Engineer: Which surface of the target does this antibody Fv cover?

Analyst: It covers one helix of a helix-turn-helix protein from Bacillota, the loop that follows it and parts of nearby loops. All the structures and outcomes here are computed predictions, with no experimental check.

Engineer: The target sequence is: MMRTSYDDRYRQIAKKIIYYRNLKGFSQEAFAAKIGISKSYLSKIEAPNSTKAYSLDVLFAIADGLEMDIASFFISNK

The starting design is: VH: QITLKESGPTLVKPTQTLTLTCTFSGFSPTIKDYIESWIRQPPGKALEWLASIYSSDDTTYNPSLKSRLTVTKDTSKNQVVLTMTNMDPVDTATYYCARMESFESIYWGQGTLVTVSS VL: DIQMTQSPSSLSTSVGDRVTITCRASQDILSLLAWYQQKPGKAPKLLIYDASNLQSGVASRFSGSGSGTDFTFTISSLQPEDVATYFCQQLIEDSWTFGQGTKLEIK

This is the structural model for those sequences.
């Protein structure tokens, strides 16, 4: 089984989601409820061992729920 | 400078309910988002997270202790209160409160030793 | 829950020596790991956040590295004031978990 080059990109997005969710003061459970997904699904998005892609619609929902520009998940701020 | 101070009883009898208060000061009023947590450390043992309360008012609890724990906050007094029911000698520990404003800004109180004995 | 396994549990070494402590997570935690120093009777002090970033005001002899499941904390040249217990904390999940700690002593 070959690892795809996208895994590292999804890991970086996951880290940003966790960072901003915590910075905004949301638990996984509360945030998942806020944006209309299950806690289990959010946990898989945030966990590095999750399977790959989720839809862009989901990422928009996450950005909207955090009241943030979606571009924030892709900008390297160190 | 953020300062946290735990207060409450230092000696509790088995089966009693422990109530601890954490008082926060020195935080910036412009920081609207944070997590306030309780962690304990039995003598000579590892730290164990108990509960968190978020600026969103959501709460999370250690699953193994959830039935015994309640955390509330009073923002007007800058206080977070932990209640732990049915105390047992194995619950003897130093209890800390902590505040996280970011992964790089985590502040701990001095801790308070709570002894549970008859 | 994500379990954090720390090694060694204790370490006795000499001033000036290089100290290495490891922490292993039971699952991938990205780089969301903090290292703390705790002296007896004191609260934990944050030294390193995000696996490798040195906290402001912390001496440059302290460093951290790693990503995924395997993390390393290093003191490049041990000083007498570094006698303490050191432990890691994962920050990926709401249910915080800590390593068991490494008690560091000077011979």
């Amino acid at each position: 089984m070959m690892r795809t080059s996208y895994d590292d990109r999804y890991r970086q997005i996951a880290k940003k989601i966790i960072y901003y969710r915590n910075l905004k003061g949301f638990s996984q459970e509360a945030f998942a409820a806020k944006i209309g997904i299950s806690k289990s699904y959010l946990s898989k998005i945030e966990a590095p061992n999750s399977t790959k892609a989720y839809s862009l619609d989901v990422l928009f929902a996450i950005a909207d729920g955090l009241e943030m520009d979606i571009a924030s998940f892709f900008i390297s701020n160190k | 400078q953020i300062t946290l101070k735990e207060s409450g009883p230092t000696l509790v009898k088995p089966t009693q309910t422990l109530t601890l208060t954490c008082t926060f000061s020195g935080f910036s009023p412009t920081i609207k988002d944070y997590i306030e947590s309780w962690i304990r450390q039995p003598p000579g043992k590892a730290l164990e997270w108990l509960a968190s309360i978020y600026s969103s008012d959501d709460t999370t609890y250690n699953p193994s202790l959830k039935s015994r724990l309640t955390v509330t906050k009073d923002t007007s007094k800058n206080q977070v209160v932990l209640t732990m029911t049915n105390m047992d000698p194995v619950d003897t520990a130093t209890y800390y409160c902590a505040r996280m404003e970011s992964f790089e800004s985590i502040y701990w109180g001095q801790g308070t030793l709570v002894t549970v004995s008859s | 829950d994500i379990q954090m396994t720390q090694s060694p549990s204790s370490l006795s070494t000499s001033v000036g020596d290089r100290v290495t402590i490891t922490c292993r997570a039971s699952q991938d935690i990205l780089s969301l790991l903090a290292w703390y120093q705790q002296k007896p009777g004191k609260a934990p002090k944050l030294l390193i956040y995000d696996a490798s970033n040195l906290q402001s005001g912390v001496a440059s002899r302290f460093s951290g590295s790693g990503s995924g499941t395997d993390f390393t904390f290093t003191i490049s040249s041990l000083q007498p004031e570094d006698v303490a217990t050191y432990f890691c904390q994962q920050l990926i999940e709401d249910s915080w978990t800590f390593g068991q700690g490494t008690k560091l002593e000077i011979k």

Numbering runs sequentially along each chain, without an antibody scheme. The start is our reference until a mutant outranks it. Heavy-chain Y54, in CDR-H2, rests against target G25, F26 and S27. Does Y54H leave binding unchanged?

Analyst: No, predicted binding drops sharply, and the mutant cannot be placed reliably on the target. Histidine is smaller and more polar, so it may cover this loop less well.

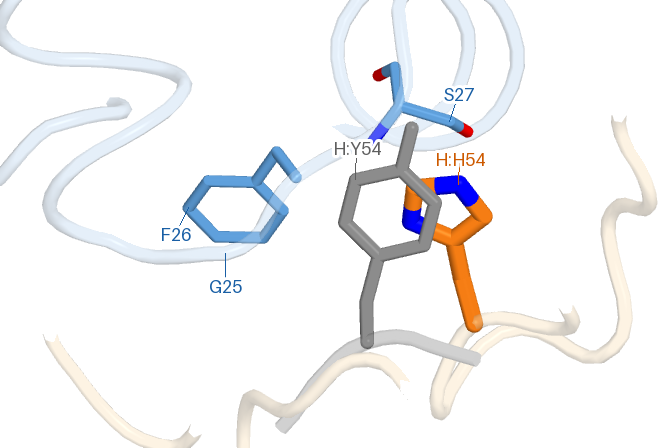
Heavy-chain Y54H is shown with the old side chain in gray, the new one in orange and target G25, F26 and S27 in blue. Throughout, dashed lines are the polar contacts of just the one model drawn; a bond that most other predictions lack is treated as absent in the text.

Engineer: Heavy-chain D58, also in CDR-H2, hydrogen-bonds to target S27 and touches A30. Does D58S disrupt association?

Analyst: No, predicted association improves, and this mutant becomes the reference. Serine only grazes target G25, and light-chain L30 loses contact with target A14, so the contacts don't explain the gain.

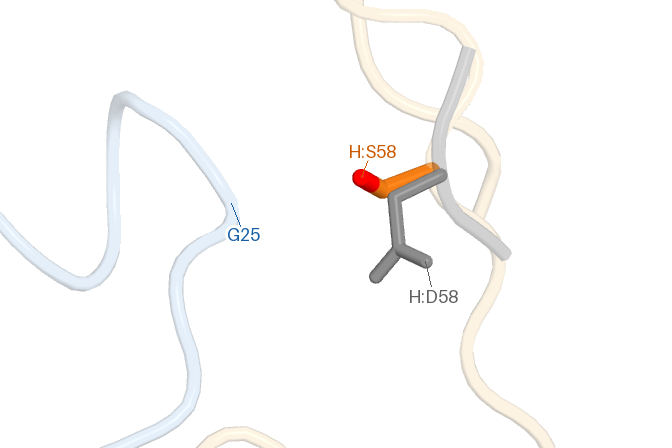
Heavy-chain D58S is shown near target G25, with the old binder laid onto the new pose.

Engineer: Heavy-chain F103, in CDR-H3, lies against target Y19 and hydrogen-bonds to it through its own backbone. Does F103L reduce the binder's hold?

Analyst: Yes, the modelled hold is reduced. Leucine still touches Y19, but the backbone bond is absent, which may account for the loss.

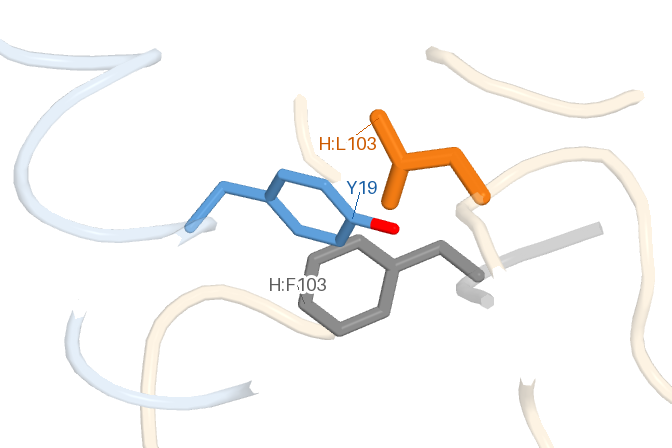
Heavy-chain F103L is shown beside target Y19.

Engineer: Light-chain L30, in CDR-L1, sits against target R11, K15 and P48. Is binding lower or higher after L30W?

Analyst: Lower, in the prediction. Tryptophan keeps those partners and adds target A14 and I18. It touches more, but the large, rigid ring may fit this spot less comfortably.

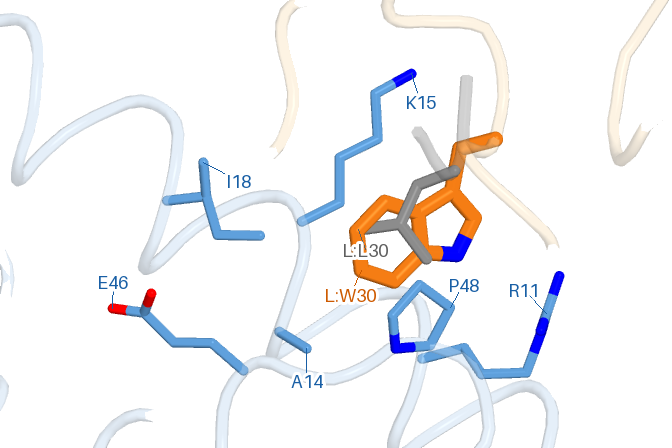
Light-chain L30W is shown among target R11, A14, K15, I18 and P48.

Engineer: Light-chain L32, in the same loop, contacts target K15 and I18. Is binding impaired by L32V?

Analyst: Yes, it is predicted to be severely impaired, and no dependable bound arrangement emerges. The shorter, beta-branched valine probably cannot reach the nonpolar patch formed by I18 and the stem of K15.

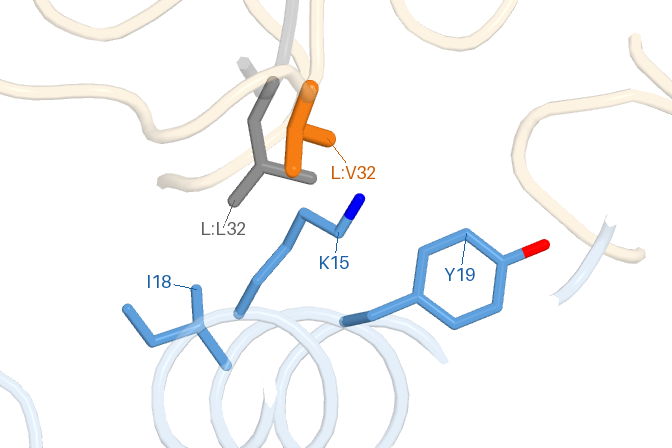
Light-chain L32V is laid onto the earlier design's pose, beside target K15, I18 and Y19.

Engineer: Light-chain D94, in CDR-L3, only brushes target R21, N22 and S27 in the reference. Does D94Q lose or gain affinity?

Analyst: It gains a great deal of predicted affinity and joins heavy-chain D58S in the reference. Glutamine lies against target N22 and hydrogen-bonds to the backbone of F26, while heavy-chain S58 gains a bond to the backbone of target G25. The longer, neutral amide can donate hydrogen bonds, which likely suits this loop.

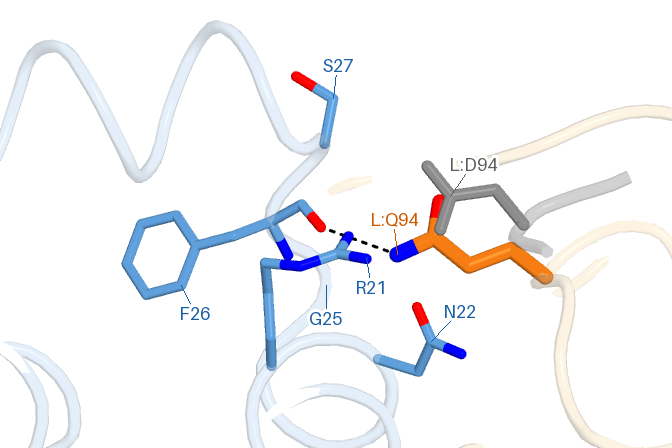
Light-chain D94Q is shown with target R21, N22, G25, F26 and S27.

Engineer: Light-chain D28, in CDR-L1, forms a salt bridge with target R11 and touches P48. Does D28W leave binding unchanged?

Analyst: No, computed binding falls steeply. Tryptophan keeps the P48 contact but loses the salt bridge, probably the main cost. A new bond from light-chain Q94 to the backbone of target G25 does not compensate.

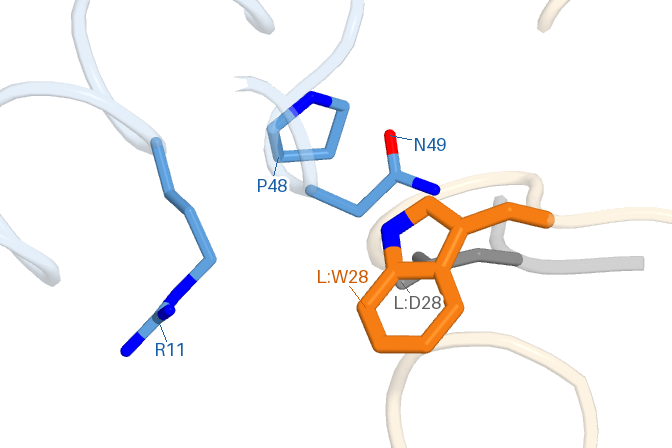
Light-chain D28W is shown with target R11, P48 and N49.

Engineer: Light-chain D28E keeps the charge that pairs with target R11. Does it disrupt association?

Analyst: Yes, predicted association weakens. Glutamate retains both the salt bridge and the P48 contact, but light-chain L30 loses target R11 and heavy-chain F103 loses target N77. The extra length may disturb the surrounding fit.

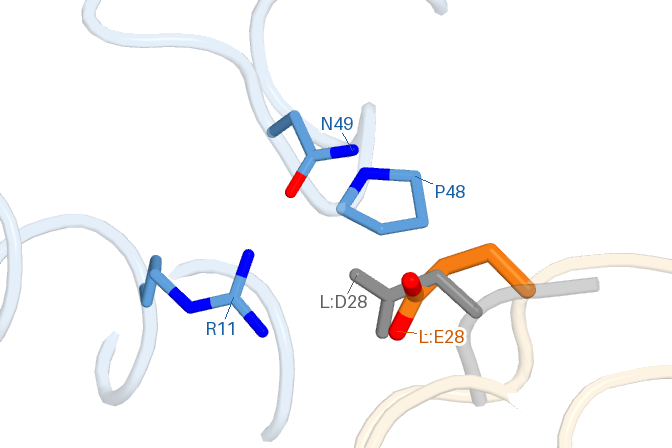
Light-chain D28E is shown with target R11, P48 and N49.

Engineer: Light-chain S31, in CDR-L1, hydrogen-bonds to target K15. Does S31W loosen the hold?

Analyst: Yes, the modelled hold is much weaker. Tryptophan presses against target R11, K15 and P48 without that bond, and the binder shifts. Heavy-chain D33 trades its salt bridge with target K24 for contacts with Y19 and Y20, and heavy-chain Y54 leaves target G25. There seems to be too little room for the ring in the original pose.

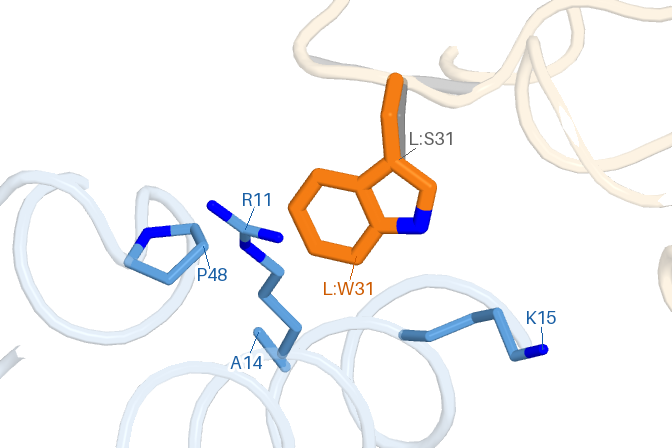
Light-chain S31W is shown near target R11, A14, K15 and P48, with the old binder laid onto the new pose.

Engineer: Back at light-chain L30, against target R11, K15 and P48, is binding lower or higher after L30Y?

Analyst: Predicted binding is lower. Tyrosine adds target A14 and I18 and a hydrogen bond to the backbone of E46. However, heavy-chain S58 loses its bond to target G25, and light-chain D50 loses its packing against target K15. As with tryptophan, an aromatic ring here seems to cost more than its added contacts return.

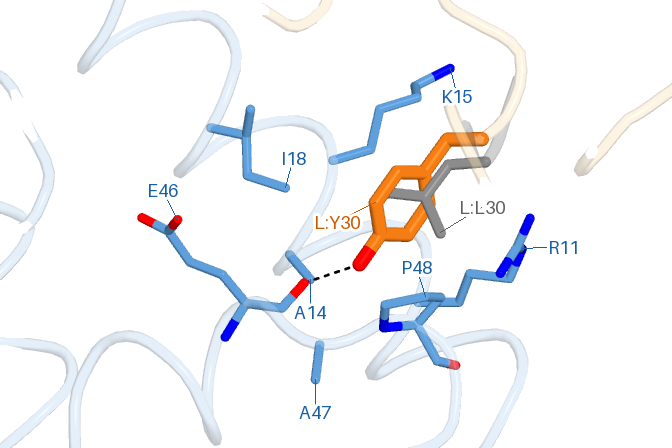
Light-chain L30Y is shown among target R11, A14, K15, I18, E46 and P48.

Engineer: Light-chain L91, in CDR-L3, makes only glancing contact with target N22. Is binding impaired by L91I?

Analyst: No, it is predicted to be preserved, and the reference stays as it is. Isoleucine touches target Y19 instead, apparently an even trade between similar nonpolar side chains.

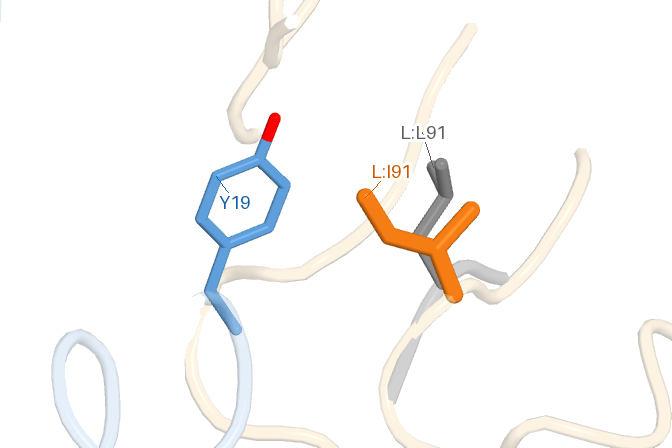
Light-chain L91I is shown beside target Y19.

Engineer: Light-chain Q94 touches target N22 and bonds to the backbone of F26. Does Q94M lose or gain affinity?

Analyst: It loses heavily in computed affinity. Methionine contacts target N22 and G25 but makes no bond to F26. The bond from heavy-chain S58 to target G25 also goes, as does the salt bridge from light-chain D28 to target R11. With the two side chains similar in size, this points to the amide as what matters.

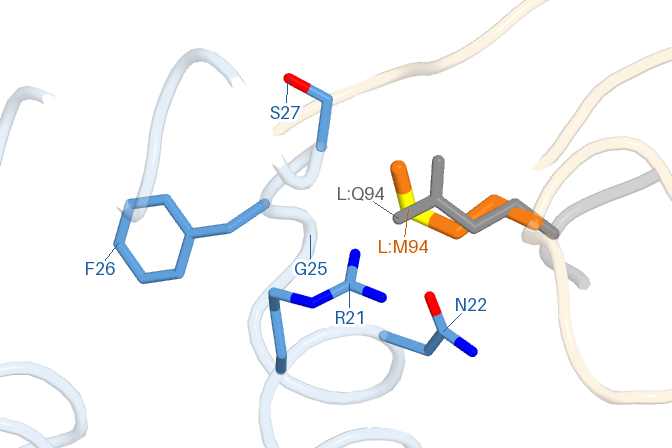
Light-chain Q94M is shown with target R21, N22, G25, F26 and S27.

Engineer: Light-chain D50, in CDR-L2, lies against target K15 and forms a salt bridge with it. Does D50P leave binding unchanged?

Analyst: No, expected binding goes far down, with no trustworthy pose to inspect. Proline removes the charge and restricts the backbone, and either could contribute.

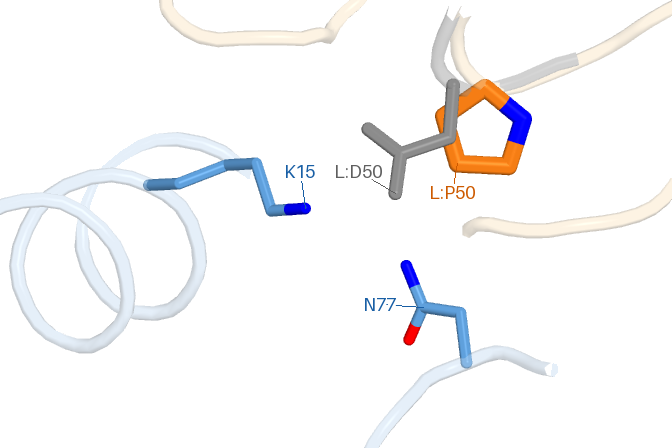
Light-chain D50P is laid onto the earlier design's pose, beside target K15 and N77.

Engineer: Heavy-chain F103 now touches target N77 as well as Y19, and its backbone still bonds to Y19. Does F103N disrupt association?

Analyst: No, predicted association is promoted, and this replacement is carried into the reference. Asparagine gives up N77 but keeps both interactions with Y19, including the bond that leucine loses. A ring appears unnecessary, though the contacts alone don't explain the improvement.

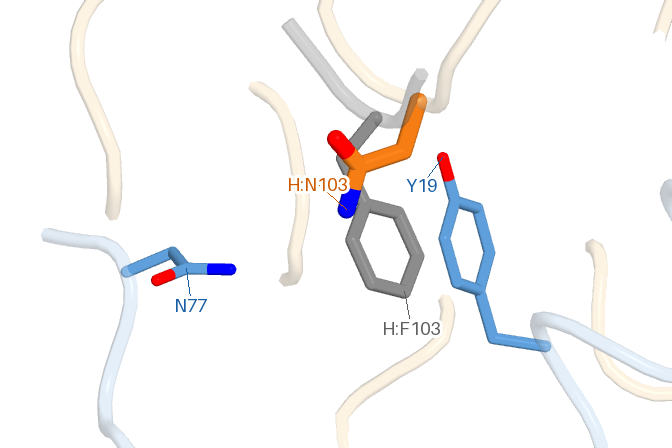
Heavy-chain F103N is shown with target Y19 and N77.

Engineer: With heavy-chain N103 now against target Y19, does N103W reduce the hold?

Analyst: No, the modelled hold is about the same, so the reference keeps asparagine. Tryptophan preserves the backbone bond to Y19 and also reaches target K15 and K16, without net benefit. That bond may matter more than side-chain size.

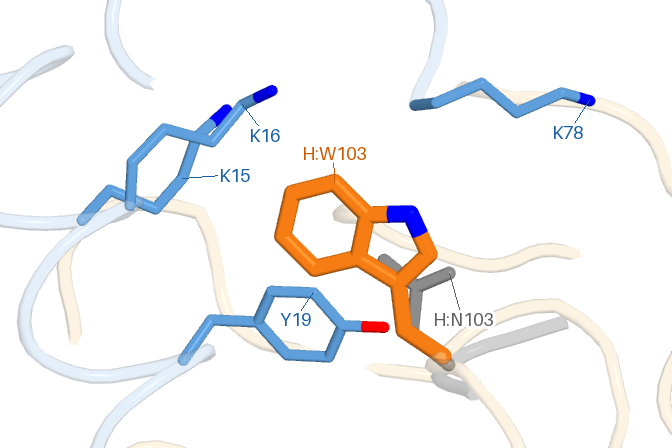
Heavy-chain N103W is shown with target K15, K16, Y19 and K78.

Engineer: Light-chain D50 still pairs with target K15. Is binding lower or higher after D50Y?

Analyst: Far lower, by prediction, and the binder's placement is uncertain. Tyrosine and proline are very different yet fare alike, which suggests that the missing negative charge is the shared problem.

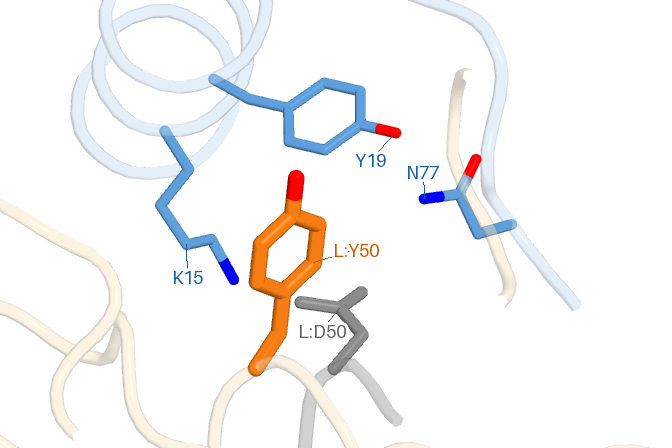
Light-chain D50Y is laid onto the earlier design's pose, beside target K15, Y19 and N77.

Engineer: Light-chain L32 rests on target K15 and I18. Is binding impaired by L32F?

Analyst: Yes, computed binding is impaired. Phenylalanine adds target Y19, but target R11 loses its salt bridge with light-chain D28 and its contact with light-chain L30. Heavy-chain S56 also loses its bond to target K24. Taken with valine, this suggests a space sized for leucine.

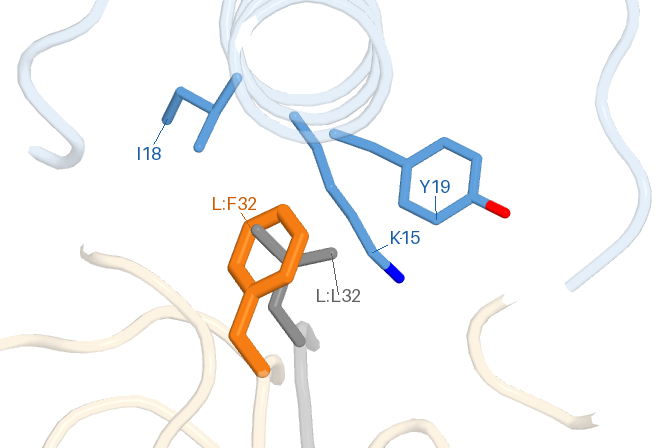
Light-chain L32F is shown with target K15, I18 and Y19.

Engineer: Heavy-chain S56, in CDR-H2, hydrogen-bonds to the backbone of target K24. Does S56L lose or gain affinity?

Analyst: Neither: predicted affinity is essentially the same, and the reference keeps serine. Leucine only skims target K24 and F26, while heavy-chain Y54 gains contact with K24, perhaps offsetting the lost bond.

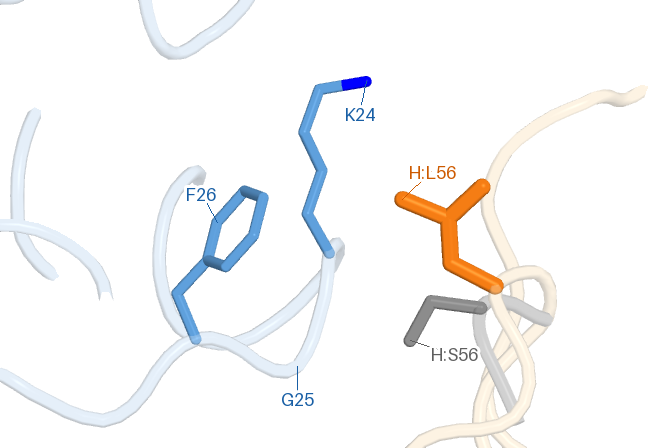
Heavy-chain S56L is shown with target K24, G25 and F26.

Engineer: Which design ranks best overall?

Analyst: The one carrying heavy-chain D58S/F103N and light-chain D94Q. It is predicted to bind far better than the start, with a confidently modelled interface. Its sequence is: VH: QITLKESGPTLVKPTQTLTLTCTFSGFSPTIKDYIESWIRQPPGKALEWLASIYSSDSTTYNPSLKSRLTVTKDTSKNQVVLTMTNMDPVDTATYYCARMESNESIYWGQGTLVTVSS VL: DIQMTQSPSSLSTSVGDRVTITCRASQDILSLLAWYQQKPGKAPKLLIYDASNLQSGVASRFSGSGSGTDFTFTISSLQPEDVATYFCQQLIEQSWTFGQGTKLEIK

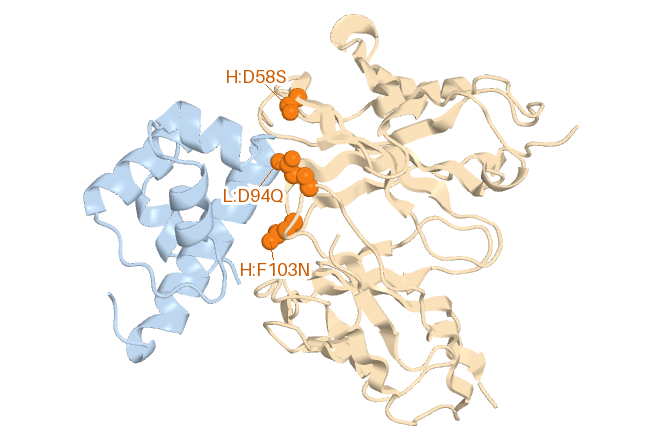
The final complex is shown with the target in pale blue, the binder in pale orange and the side chains that differ from the start as orange spheres.

Engineer: What does this target want from a binder?

Analyst: Along the helix, the predictions favor matched charges and closely sized side chains. Target R11 and K15 pair with aspartates at light-chain 28 and 50, and a small serine at light-chain 31 also bonds to K15. Leucines at light-chain 30 and 32 cover the nonpolar surface around target A14, K15, I18 and P48. At heavy-chain 103, asparagine and tryptophan do about equally well, both keeping the backbone bond to target Y19.

At the following loop, they favor tyrosine at heavy-chain 54 and neutral polar side chains that bond to the target's backbone: glutamine at light-chain 94 for F26, and serine at heavy-chain 58 for G25. Heavy-chain 56 and light-chain 91 each tolerate the one replacement tried.

The predictions argue against removing either light-chain aspartate's charge, giving up the amide at light-chain 94, shortening light-chain L32, or putting aromatic rings at light-chain 28, 30, 31 or 32. On this surface, extra contacts from a bigger side chain often come with weaker predicted binding.